A lone tryptophan sits in a loop at one edge of this binding site, beside a run of strands rich in tyrosine and leucine. The target is an RhsD element protein from Enterobacteriaceae, and the design is an 88-residue minibinder that lays its first and third helices against it.

Target: MKTRYEYNAAGDLTAVITPDGNRSETQYDAWGKAVSTTQGGLTRSMEYDAAGRVISLTNENGSHSDFSYDALDRLVQQGGFDGRTQRYHYDLTGKTHAE

Starting binder: PPGETPEERRRREREARRPRHVLSMVRALRLLNRARRSTDPAERAELRRQARELRAELEANAEAAFPPGSDGFDLAEMFLDVLALQAR

Structure prediction before any mutation:
Amino acid sequence: MKTRYEYNAAGDLTAVITPDGNRSETQYDAWGKAVSTTQGGLTRSMEYDAAGRVISLTNENGSHSDFSYDALDRLVQQGGFDGRTQRYHYDLTGKTHAE
Amino acid sequence: PPGETPEERRRREREARRPRHVLSMVRALRLLNRARRSTDPAERAELRRQARELRAELEANAEAAFPPGSDGFDLAEMFLDVLALQAR
């Protein structure tokens, strides 16, 4: 049995079907960014800022993970799906300290 | 830190590596999203190559960096699903 792949008219990969028959589907916005995936009837989704950086994920339970960045595109805060917030700090050399 | 158990040290070291892996996830997604809109075959191939390298590093380190039961496990699983769909 082989993994199967499906594509839309633009050539974007829209489905992967594993040999055991599990199907994962991906939807894209008009700019080609992946905005959702669905597997087993459960959907996960993604939102982006104007620069195309992911700023929010929503899991299949409706919980959110949110992301923010500094001017150097470094992650500075991530809100976990469990509601906890993780902050990241960088020293002058770029080394990371999490809190 | 003084008095740290080996288990506490491993947890601290995993957490210190987490920002790098999260940024790799975010960057790989951004590269694949951009590749889908590129009209230049060479640019598309290079962006996909870079995304595959980041995904491979994430897959090799996911259990260590985002073990089951950790804050980031669902995050890593979600990114790997999206990145696996684009791994061609």

All structures and binding outcomes here are computed, not measured. Each variant makes one replacement in the template, the best design so far.

## Gln86 to alanine

The first replacement, p.Gln86Ala, removes a helix 3 side chain that hydrogen-bonds to target Tyr28. It is predicted to be harmless. Alanine makes no steady contact, so that bond appears dispensable, and the template stays.

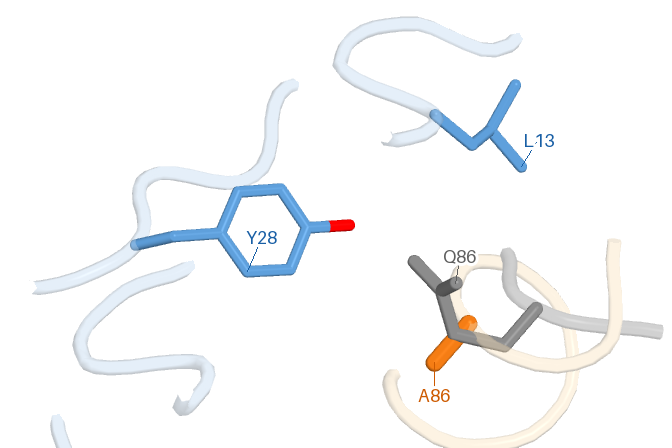
Binder p.Gln86Ala near target Leu13 and Tyr28, with the old side chain gray, the new one orange and target residues blue. In every panel, a dashed line is a polar contact in that particular model; the text follows the consensus of the predictions, so the two can differ.

## Arg11 to glutamate

In helix 1, p.Arg11Glu reverses the charge of a residue with no steady target contact. Predicted affinity falls. Glutamate makes no contact either, while binder Arg30 and Asn33 lose hydrogen bonds to the target backbone. The contacts do not explain how the effect reaches them.

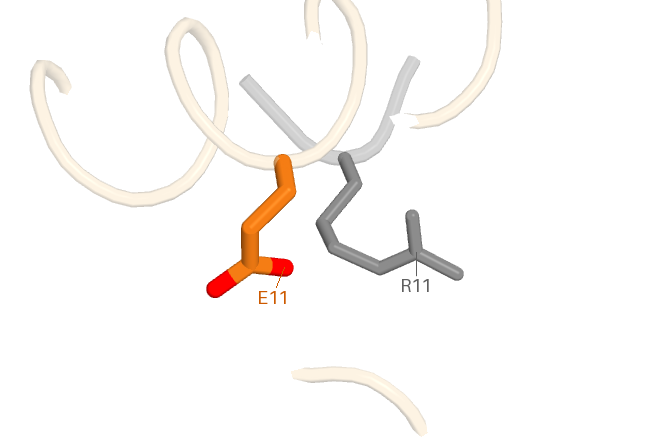
Binder p.Arg11Glu, with no target residue close enough to draw.

## Leu75 to glutamine

Binder Leu75, in helix 3, rests against target Phe81. With p.Leu75Gln, the design is expected to be a far weaker binder. The model cannot place it confidently on the target, perhaps because a polar amide suits this aromatic neighborhood poorly.

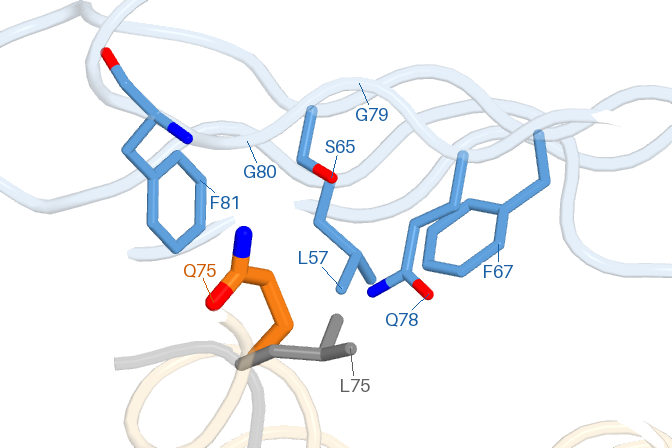
Binder p.Leu75Gln among target residues including Leu57, Phe67 and Phe81.

## Arg88 to valine

The binder's terminal Arg88 only grazes target Tyr5, and p.Arg88Val leaves predicted affinity about level. Valine packs against target Tyr5 and Leu13, but these peripheral contacts seem to add little. The template keeps arginine.

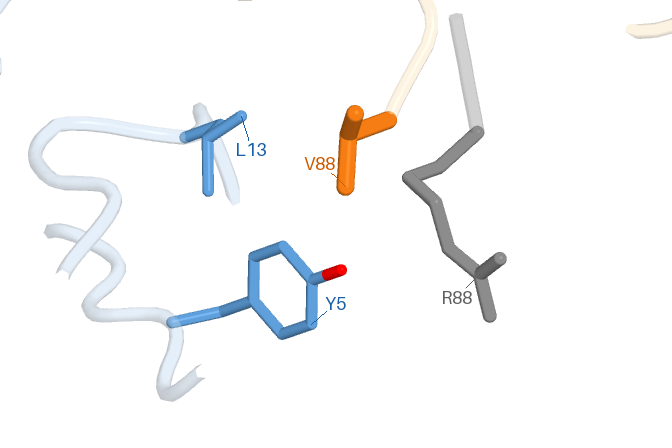
Binder p.Arg88Val beside target Tyr5 and Leu13.

## Leu75 to methionine

The replacement p.Leu75Met puts a longer, unbranched side chain where leucine meets target Phe81. Predicted affinity rises sharply, and this variant becomes the template.

Methionine packs against target Phe67. Helix 1 adjusts too, with binder Pro19 gaining contact with target Leu75 and binder Leu23 with target Tyr69. Glutamine is also flexible, so the likely advantage is reach combined with nonpolar character.

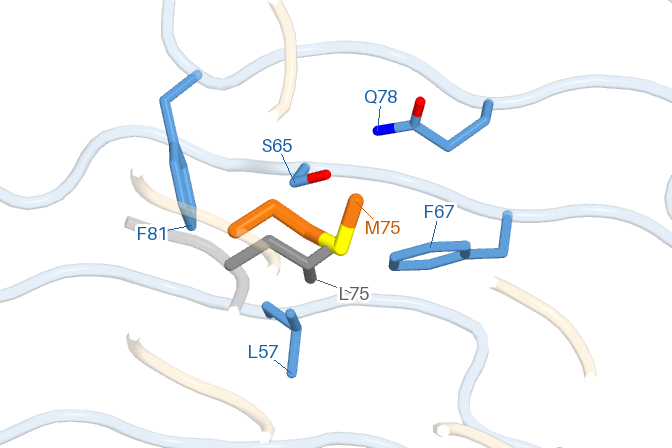
Binder p.Leu75Met amid target Leu57, Ser65, Phe67, Gln78 and Phe81.

## Val26 to leucine

In helix 1, p.Val26Leu enlarges a side chain that lies against target Arg53. The variant is far inferior by the score. Leucine touches target Val54, Phe67 and Tyr69, but binder Pro19 and Leu23 lose their recently gained contacts. The extra bulk may keep the helix from seating closely.

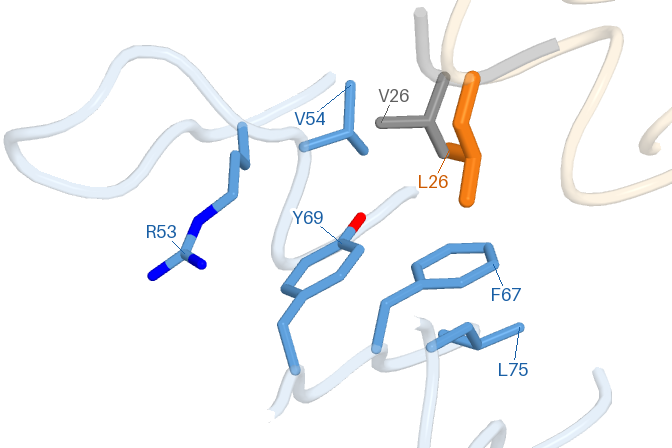
Binder p.Val26Leu near target Arg53, Val54, Phe67, Tyr69 and Leu75.

## Gln86 to leucine

In the current template, Gln86 hydrogen-bonds to target Tyr28 and packs against it and Ala34. The replacement p.Gln86Leu is predicted to be helpful and is carried forward.

Leucine keeps only the Ala34 contact. Elsewhere, binder Met75 adds target Gln78 and Phe81, and binder Leu29 reaches target Val54. Since alanine brought no gain in the earlier template, a medium-sized nonpolar group probably matters more than simply removing the amide.

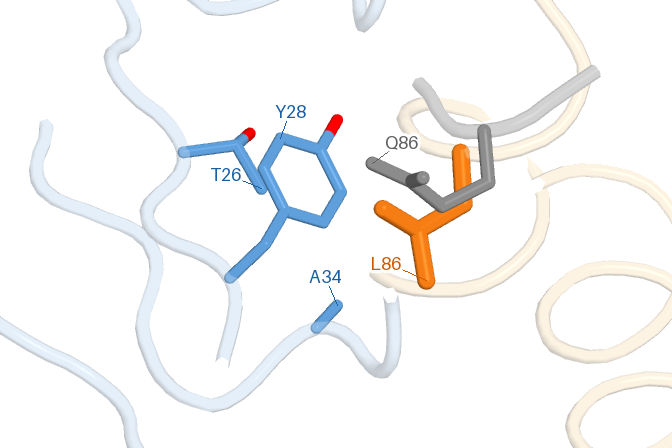
Binder p.Gln86Leu beside target Thr26, Tyr28 and Ala34.

## Arg37 to tyrosine

Binder Arg37 lies against target Trp31, the lone tryptophan, and Gly32. With p.Arg37Tyr, predicted affinity falls steeply. Tyrosine still touches Trp31 and hydrogen-bonds to the Gly32 backbone, but binder Pro19, Val22 and Leu23 each lose a contact. A rigid ring at this end may displace the rest of helix 1.

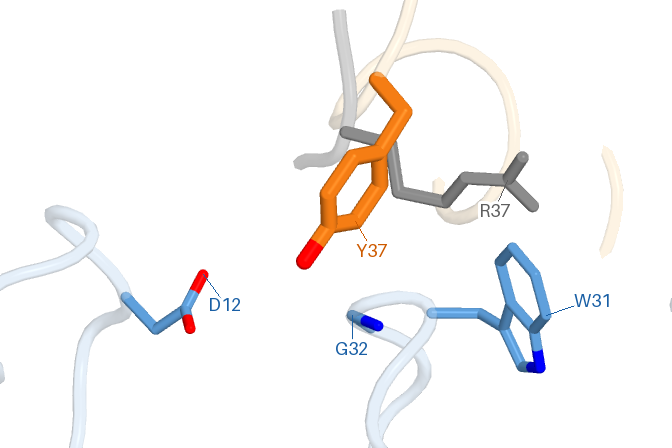
Binder p.Arg37Tyr near target Asp12, Trp31 and Gly32.

## Arg36 to alanine

Next door, p.Arg36Ala trims a side chain that touches target Asp12, Tyr28 and Gly32 and hydrogen-bonds to the Gly32 backbone. The change is predicted to be harmful. Alanine retains only Tyr28, and binder Arg37 loses target Trp31, suggesting that Arg36 helps hold the helix against this loop.

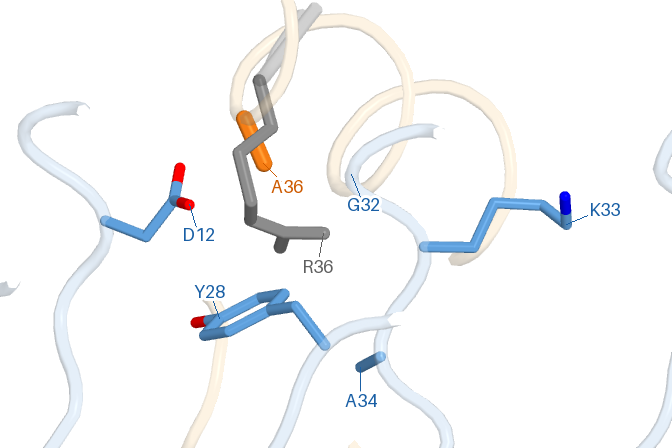
Binder p.Arg36Ala by target Asp12, Tyr28 and the Gly32 to Ala34 stretch.

## Arg88 to lysine

Binder Arg88 now rests on target Val16, and p.Arg88Lys preserves its charge. Predicted affinity holds about steady. Lysine touches target Tyr5 as well as Val16, but the terminus again seems tolerant, and the template is unchanged.

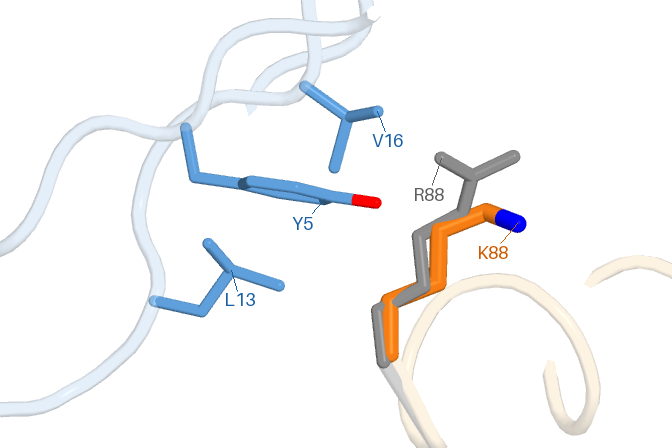
Binder p.Arg88Lys near target Tyr5, Leu13 and Val16.

## Asp71 to asparagine

The replacement p.Asp71Asn neutralizes a binder loop residue that forms a salt bridge with target Arg84 while sitting near the like-charged target Asp82. The variant is comparable by the score and is not kept. Asparagine still packs against Arg84, and the lost attraction and relieved repulsion may roughly cancel.

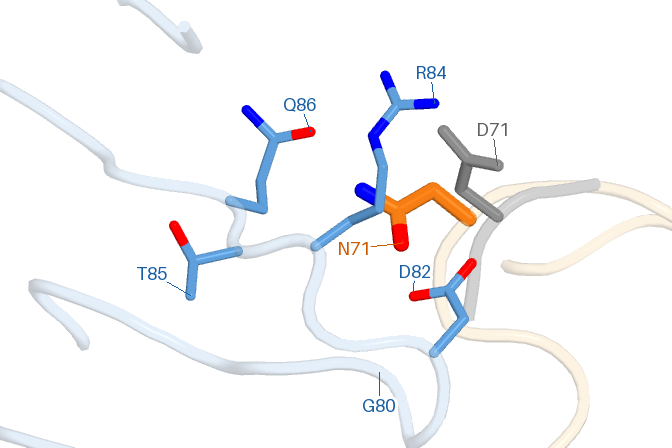
Binder p.Asp71Asn near target residues including Asp82 and Arg84.

## Asn33 to valine

Binder Asn33, in helix 1, packs against target Lys33 and hydrogen-bonds to target Tyr48 and the Ala34 backbone. The p.Asn33Val variant is expected to be a much weaker binder. Valine keeps the Lys33 contact but makes neither hydrogen bond, the likely cause. Its branched shape is also less favorable in a helix than that of many other side chains.

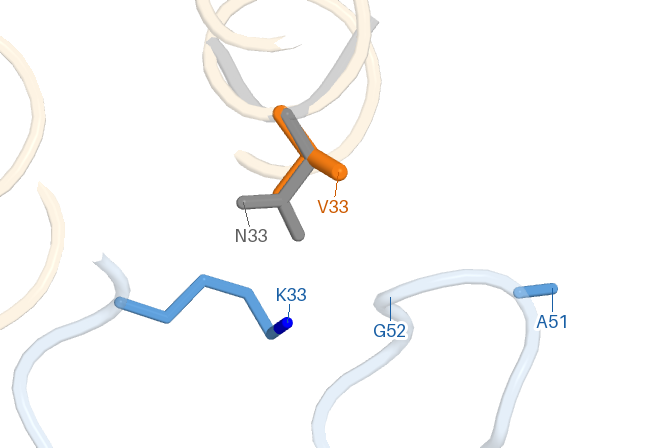
Binder p.Asn33Val near target Lys33, Ala51 and Gly52, with the old binder laid onto the new pose.

## Leu85 to histidine

Late in helix 3, p.Leu85His replaces a side chain packed against target Ser24 and Thr37. Predicted affinity falls. Histidine instead touches target Leu13 and Thr26, hydrogen-bonding to the latter. That bond apparently does not make up for leucine's packing.

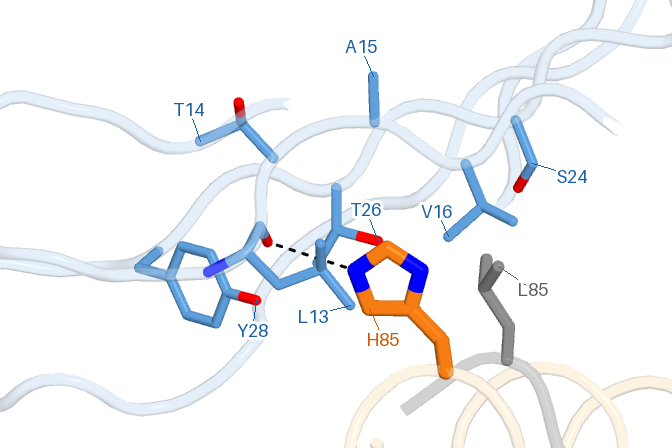
Binder p.Leu85His among target residues including Leu13, Ser24 and Thr26.

## Asp71 to glutamate

With p.Asp71Glu, the acid between target Arg84 and Asp82 grows by one carbon. The replacement is predicted to be neutral. Both the salt bridge and the nearby like charge persist, so the balance probably changes little, and the template keeps aspartate.

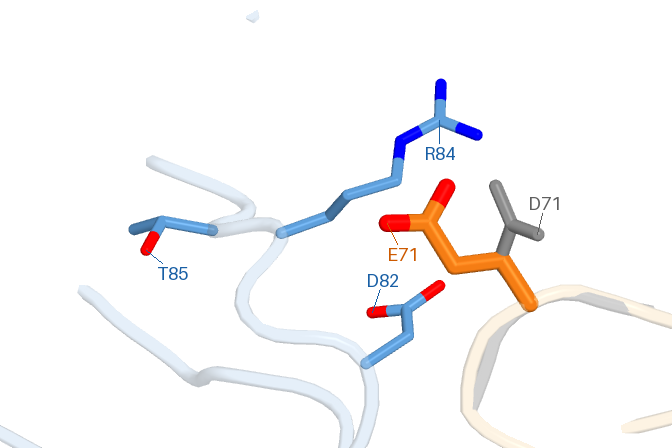
Binder p.Asp71Glu beside target Asp82, Arg84 and Thr85.

## Arg37 to phenylalanine

The replacement p.Arg37Phe puts a nonpolar ring where arginine meets target Trp31 and Gly32. It is predicted to be very harmful. Phenylalanine keeps only Trp31 and the binder shifts, with its Val22 leaving target Phe67 and Leu75 for Tyr88.

Both aromatic replacements thus disturb the far end of the helix. Arginine may fit better because it is flexible and its positive charge suits a neighboring tryptophan.

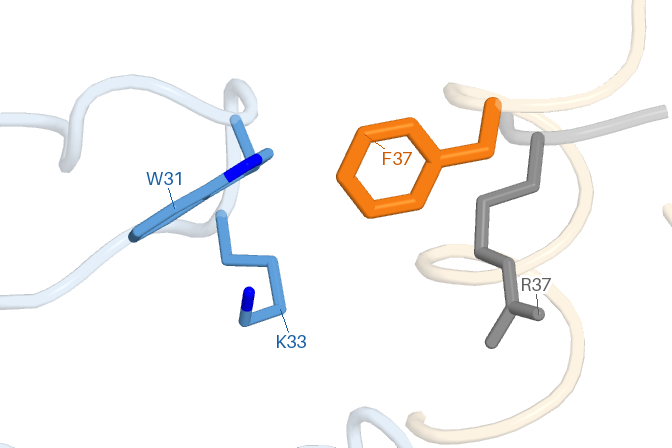
Binder p.Arg37Phe near target Trp31 and Lys33, with the old binder laid onto the new pose.

## Leu86 to phenylalanine

Binder Leu86 sits against target Ala34, and p.Leu86Phe makes it larger and aromatic. Predicted affinity drops a long way. The ring packs against target Tyr28 instead, while binder Leu29 loses target Val54 and binder Met75 loses target Gln78. This position seems to have room for leucine but not for a ring.

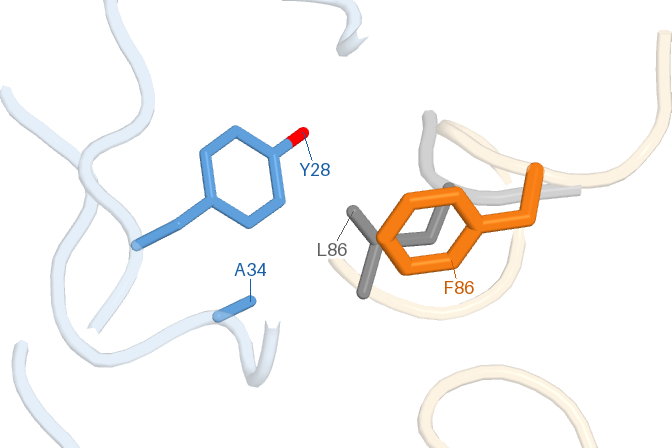
Binder p.Leu86Phe beside target Tyr28 and Ala34, with the old binder laid onto the new pose.

## Arg12 to glutamine

In helix 1, p.Arg12Gln removes a positive charge close to target Lys95. Predicted affinity is essentially unchanged. Glutamine packs against target Lys95 and Thr96 and hydrogen-bonds to the Thr96 backbone. The contacts do not explain why this brings no gain, and the template stays.

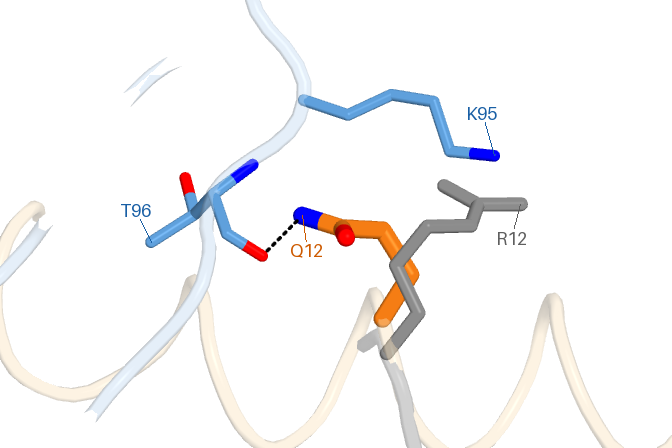
Binder p.Arg12Gln beside target Lys95 and Thr96.

## What the predictions favor

The best design carries p.Leu75Met and p.Gln86Leu. It has a confidently modelled interface and is expected to be a much stronger binder than the starting design.

Final binder: PPGETPEERRRREREARRPRHVLSMVRALRLLNRARRSTDPAERAELRRQARELRAELEANAEAAFPPGSDGFDMAEMFLDVLALLAR

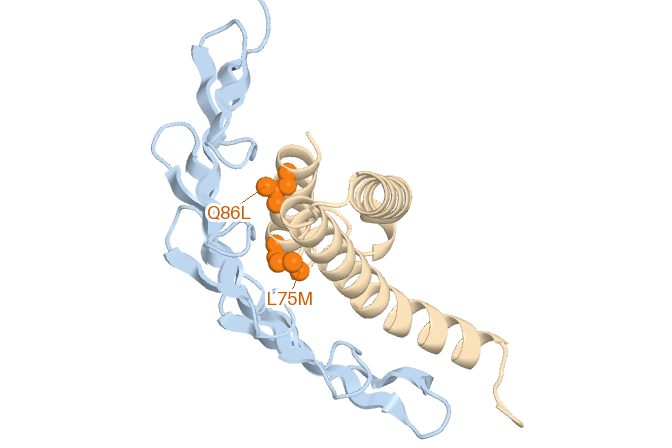
The final complex, with the target pale blue, the binder pale orange and the side chains that differ from the start as orange spheres.

Along helix 3, the predictions favor nonpolar side chains of the right shape. Binder position 75 does best with methionine, reaching among target Ser65, Phe67, Gln78 and Phe81. Leucine suits position 85, against target Ser24 and Thr37, and position 86, against target Ala34. Binder Met78 and Phe79 also cover target Leu57, though neither is varied here.

Along helix 1, they favor a compact valine at 26 and polar side chains beyond it. Binder Asn33 supplies hydrogen bonds to target Tyr48 and Ala34, while binder Arg36 and Arg37 hold the target's Trp31 and Gly32 loop. Positions 12, 71 and 88 tolerate the replacements tried.

The changes to avoid are polar residues at binder positions 75 and 85, extra bulk at 26, aromatic rings at 37 and 86, loss of the hydrogen-bonding side chains at 33 and 36, and glutamate at 11. A new local contact is worth little in these models if the rest of the binder no longer sits well on the target.